# Editing a minibinder against ferritin

The binder covers a ferritin surface where hydrophobic strand and loop residues lie beside charged side chains, several of them on helices. It has 78 residues and makes contact mainly through its first helix and the following loop. All structures and outcomes here are computed, and no experiment supports them.

Target: MSKVKVYRCRICGDPYIGVEPPTRCPFCGARTEYFVEAEDWSPDEFNVELSDISKRNLEAALELELDNAAFYDCAKNVADKAGDYYGLAKFKALMKVEREHASAISKFLKISRPELEKLTCNADSKANSKEGFQREDRAIKAYSKFRNEAVEARLKEFFGALVEIETDHLDLHAEDTE

Starting binder: QDLLEKMSEFEIVEIVIAAARMYSLENDEDDDEIDLTNEKDIKKPLKFLEKNNLIEPELFKAFMENLGKIAEIYKKYQ

Edits always refer to the binder. Each trial is compared with the incumbent, the best design so far.

## The first helix and its neighbours

Q: What do F10E, A19I, D28E and L49H do?

A: The design ranks far lower. The model cannot place it reliably, so the cause is uncertain. Binder F10 and L49 lose hydrophobic side chains that lie against target A38/E39 and I17, respectively, while D28E lengthens the acid paired with target K92 and K96.

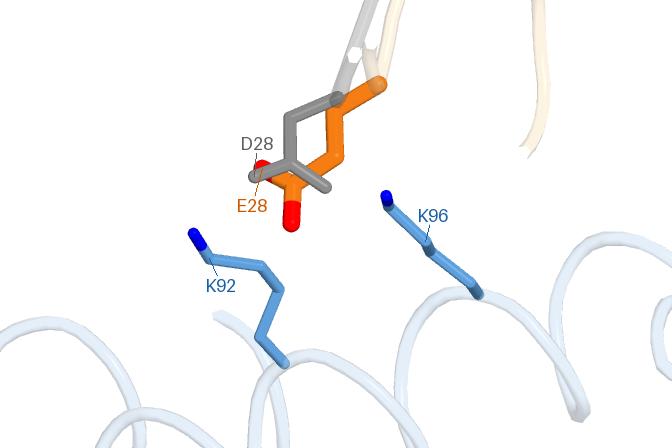
D28E near target K92 and K96, overlaid on the earlier pose, with the old side chain gray, the new orange and target residues blue. These views use one predicted model apiece and draw its polar contacts as dashes; some don't hold up in repeat predictions, and the text doesn't count them.

Q: How do F10I, E14W, A18I and L25M fare?

A: Predicted binding is greatly reduced, with no dependable pose. Tryptophan cannot replace binder E14's salt bridge to target R8, and isoleucine may crowd binder A18's place against target V6, P15 and I17.

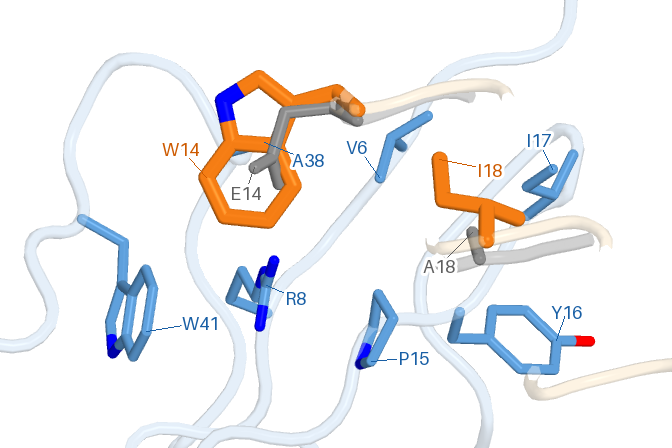
E14W and A18I overlaid on the earlier pose, near target V6, R8, P15 and I17.

Q: What about R21K, D30E and E56S?

A: Predicted binding is essentially unchanged, and the incumbent stays. Binder K21 keeps arginine's salt bridge to target D14 but lacks the one to E100. Binder E30 finds no steady partner, and S56 only grazes target M1, as before.

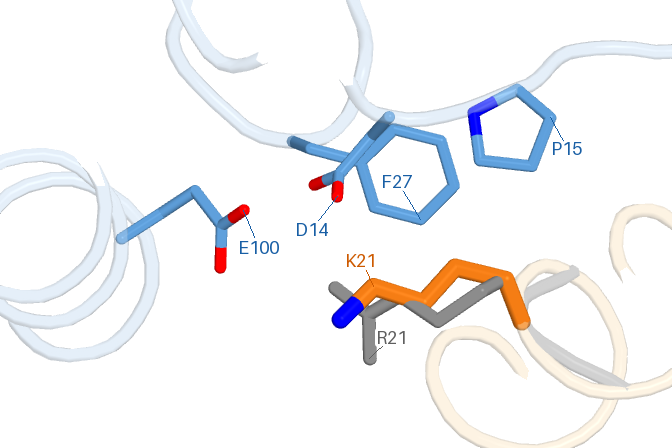
R21K with target D14, P15, F27 and E100.

## The loops and supporting contacts

Q: What follows from D28L, E29I, D30A and E56Y?

A: The binder is much less likely to bind, by the model, and its placement is uncertain. All four edits remove acids. Only binder D28 has salt bridges to lose, to target K92 and K96, making it a plausible suspect.

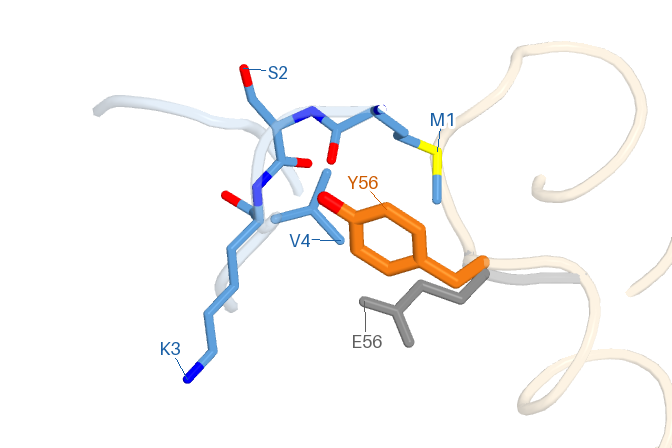
E56Y overlaid on the earlier pose, near target M1, S2, K3 and V4.

Q: What is the effect of F10L, I15M and L54F?

A: They are predicted to weaken binding sharply. Binder F54 gains contact with target V4 and I17, but L10 loses phenylalanine's hold on target A38 and E39, and binder E14 leaves target V6. That end of the helix may need the larger aromatic side chain.

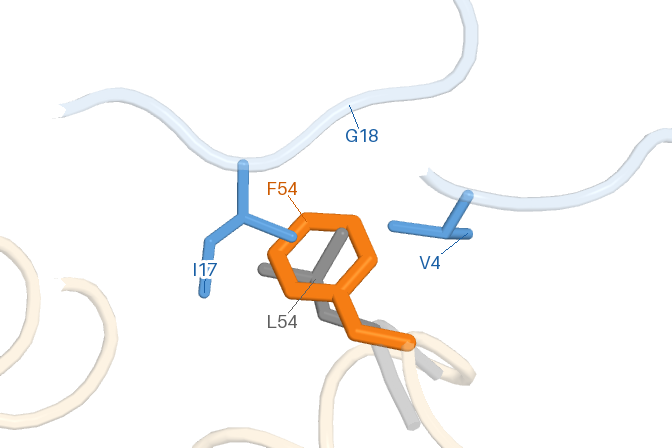
L54F with target V4, I17 and G18.

Q: How do E14D, I15A and L49I compare?

A: They rank far lower, without a reliable pose. Aspartate keeps binder E14's charge but may fall short of target R8. The other edits shrink or reshape hydrophobic side chains near target I17, so the blame cannot be assigned.

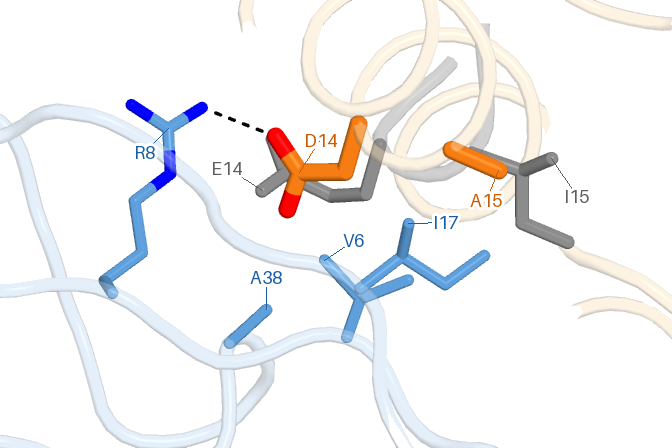
E14D and I15A with target V6, R8, I17 and A38.

Q: What happens with R21K, L25H, D30E and A62S?

A: Predicted binding is improved, and all four edits are carried forward. Where leucine rested against target P26 and F27, binder H25 hydrogen-bonds to P26's backbone, keeps F27 and adds contact with K96, including a backbone hydrogen bond. Binder K21 bridges to target D14 and E100, E30 now pairs with target R99 and R113, and S62 makes no steady contact.

R21K and D30E appeared in an earlier neutral trial, which points toward histidine's polar ring without isolating it.

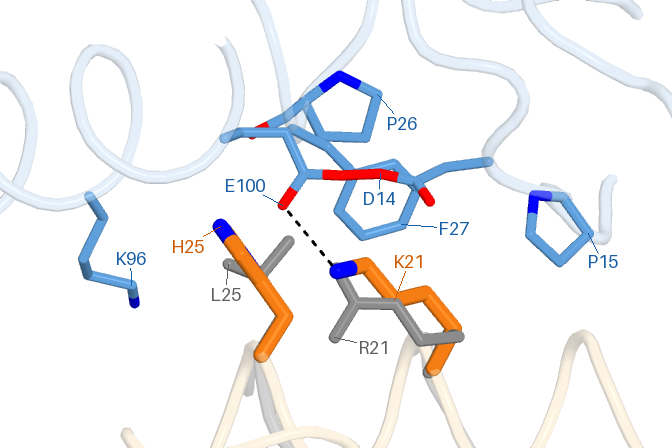
R21K and L25H with target D14, P26, F27, K96 and E100.

Q: And I17A, N53D and E72K?

A: The design ranks higher and becomes the incumbent. The edited residues make little contact: binder A17 skims target R8 and P15, as isoleucine did, and D53 brushes target V4. Elsewhere, binder A18, E30 and L54 gain packing against target Y16, R99 and I17, respectively, suggesting a closer fit.

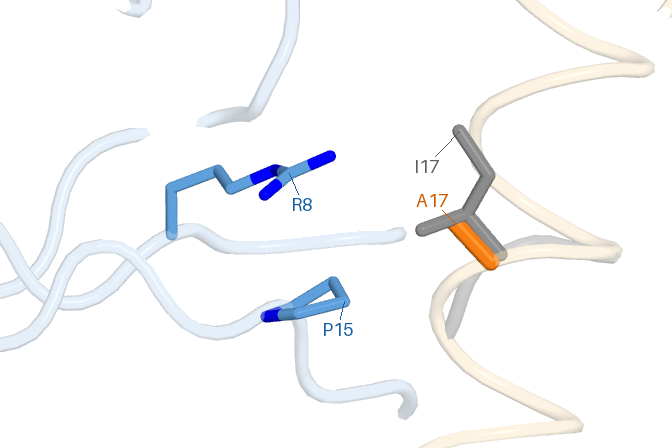
I17A with target R8 and P15.

Q: What comes of E14D, E30R, I55E and E56F?

A: They are predicted to be strongly deleterious. Binder D14 loses the salt bridge to target R8. Binder R30 trades the bridges to target R99 and R113 for one to E115 and sits near R113's like charge. Binder F56 gains contact with target V4, I17, G18 and V19, but the pose shifts and binder F10 leaves target A38 and E39.

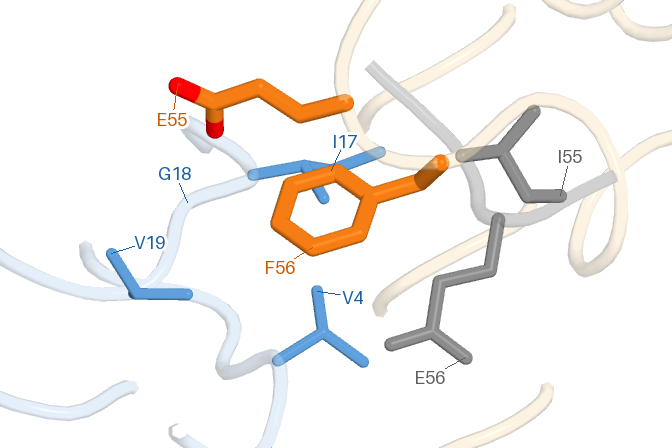
E56F and I55E near target V4, I17, G18 and V19, with the old binder overlaid on the new pose.

## The hydrophobic patch and its rim

Q: How do A18R, D31A, L49V and L54Q turn out?

A: Predicted binding is greatly reduced, and no trustworthy pose emerges. Arginine probably fits poorly where binder A18 meets target P15, Y16 and I17, and binder L49 and L54 both give up leucines that contact target I17. Any relief from removing binder D31's charge near target E100 is hidden.

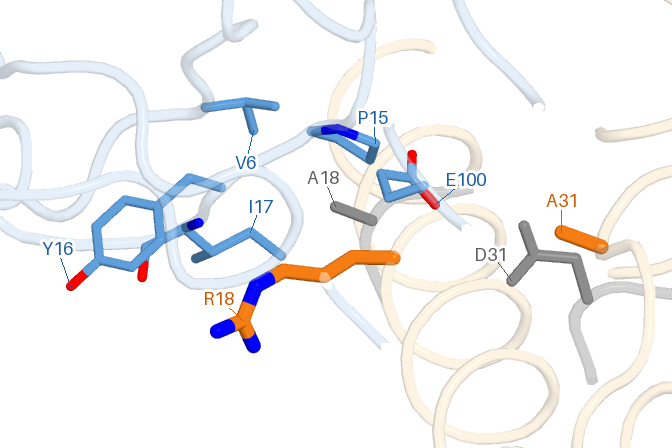
A18R and D31A with target V6, P15, Y16, I17 and E100.

Q: What do A20G, M22Q and P57K change?

A: They are predicted to be neutral and are not kept. Binder Q22 preserves methionine's contacts with target Y16 and I17 and adds a hydrogen bond to I17's backbone, so a polar side chain of similar length seems acceptable. The other two positions have no steady target contact.

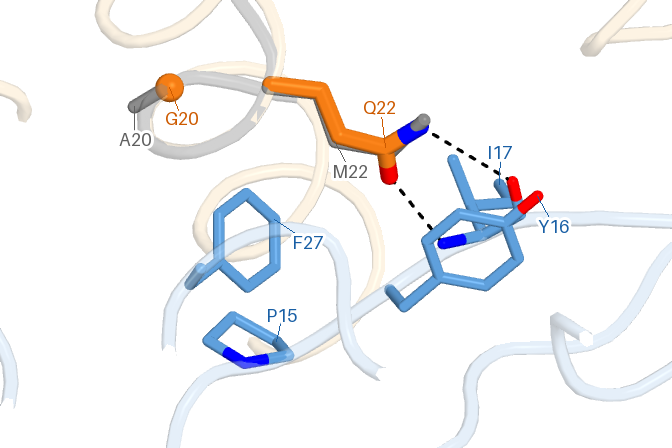
M22Q and A20G with target P15, Y16, I17 and F27.

Q: What about E14K, D28W, E30W and I55L?

A: The design ranks far lower and cannot be positioned reliably. Binder K14 would bring a positive charge toward target R8, while the tryptophans remove the acids paired with target K92, K96, R99 and R113. Lost charge complementarity is a likely explanation.

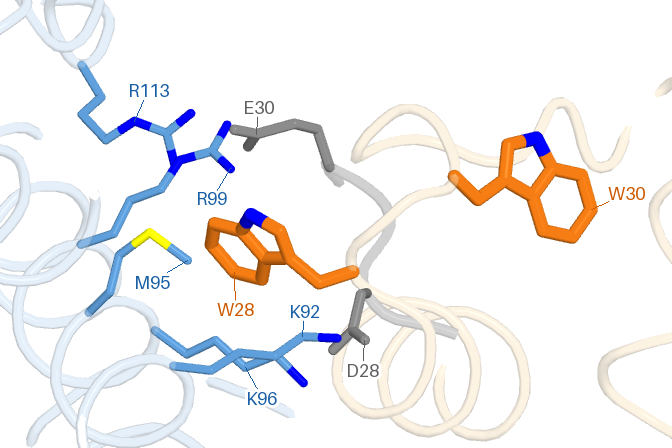
D28W and E30W with target K92, K96, R99 and R113.

## Outlying positions and the main contacts

Q: What results from A19G, E29L, E50R and E56S?

A: They are predicted to strengthen binding and join the incumbent. None of the new residues contacts the target steadily, and binder position 56 loses its faint touch on target M1. Binder I15 now lies against target I17, but the contacts do not reveal which edit helps.

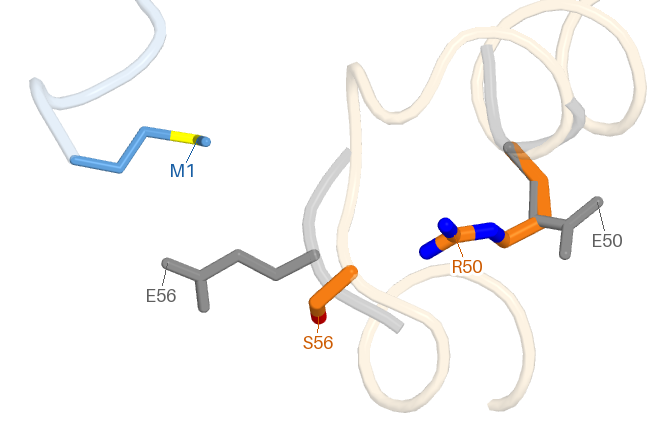
E56S and E50R with target M1.

Q: How do E9D, V16L, E65K and K72E fare?

A: Predicted binding is about unchanged, so the incumbent stands. None of these positions has a steady target contact before or after. Binder I15 loses its packing against target I17 at no evident cost.

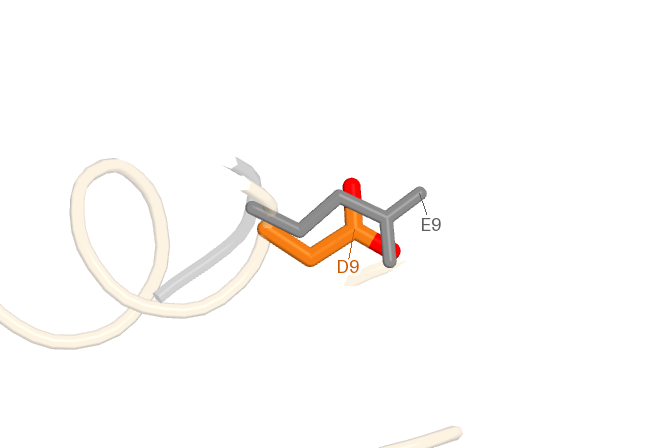
E9D, with no target residue close enough to draw.

Q: What is the result of E14F, A17K, L49H and L54F?

A: The binder is far less likely to bind, by the model, with no credible placement. E14F removes the acid facing target R8, and A17K puts a positive charge nearby. L49H may also compromise the hydrophobic contact with target I17.

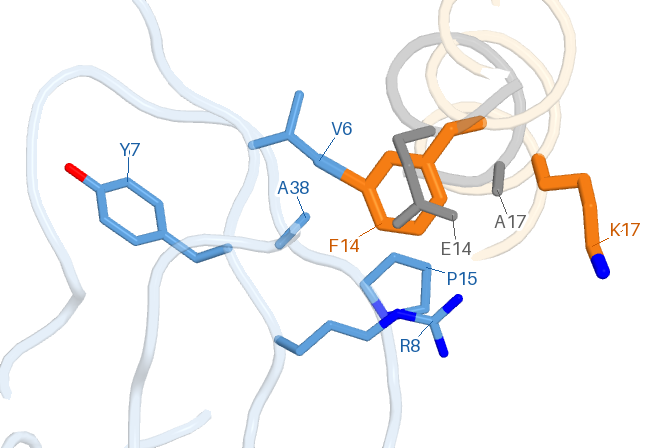
E14F and A17K with target V6, R8, P15 and A38.

Q: What do E14N, A17R, H25E and D28N do?

A: They are predicted to be highly deleterious, leaving the pose unresolved. The asparagines cannot form the salt bridges that binder E14 and D28 make to target R8, K92 and K96. Binder R17 may repel target R8, and H25E removes the ring beside target F27.

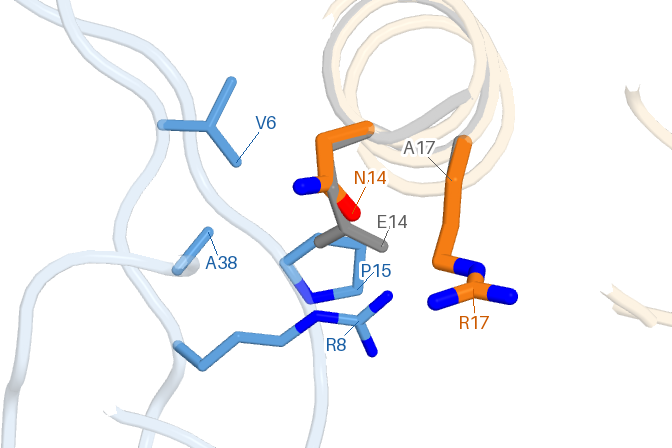
E14N and A17R overlaid on the earlier pose, near target V6, R8, P15 and A38.

Q: How do I15L, A18G, D28E and L54F compare?

A: The design ranks lower. Binder G18 only skims the patch that alanine's methyl group fills, and E28 keeps target K96 but loses K92. Binder L15 switches from target I17 to V6, and F54 adds target V4, while binder L49 loses target I17. The losses appear to outweigh the gains.

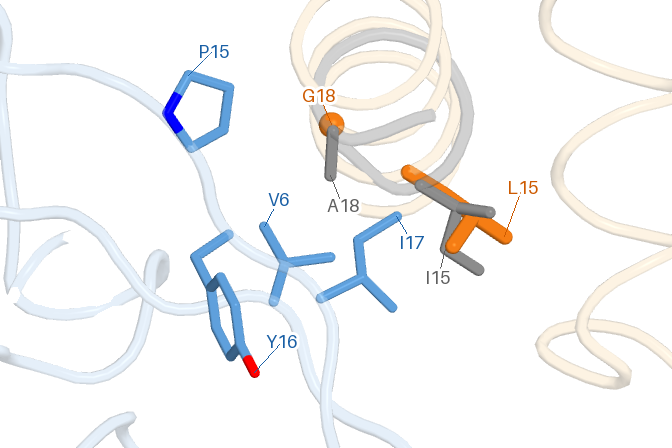
A18G and I15L with target V6, P15, Y16 and I17.

## The whole interface

The best design overall combines I17A, A19G, R21K, L25H, E29L, D30E, E50R, N53D, E56S, A62S and E72K. It ranks far higher than the start, and its predicted interface is confident.

Final binder: QDLLEKMSEFEIVEIVAAGAKMYSHENDLEDDEIDLTNEKDIKKPLKFLRKNDLISPELFKSFMENLGKIAKIYKKYQ

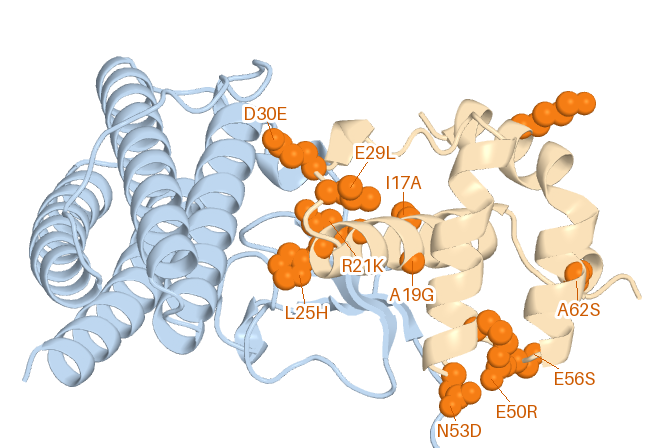
The final complex, with the target pale blue, the binder pale orange and side chains that differ from the start as orange spheres.

Because edits always come in groups, each positional preference is an inference. The predictions favor a snug hydrophobic centre: binder A18 against target V6, P15, Y16 and I17, with M22 (or glutamine), L49 and L54 around target I17. They also favor aromatic binder F10 against target A38 and E39.

Around this centre, they favor matched charges: binder E14 for target R8, K21 for target D14 and E100, D28 for target K92 and K96, and E30 for target R99 and R113. Binder H25 offers both a ring beside target F27 and a hydrogen bond to P26's backbone.

The predictions argue against changing the length or charge of the binder's acids at 14 and 28, putting bulk or glycine at 18, placing positive residues at 17 or 30, and replacing F10 or L49.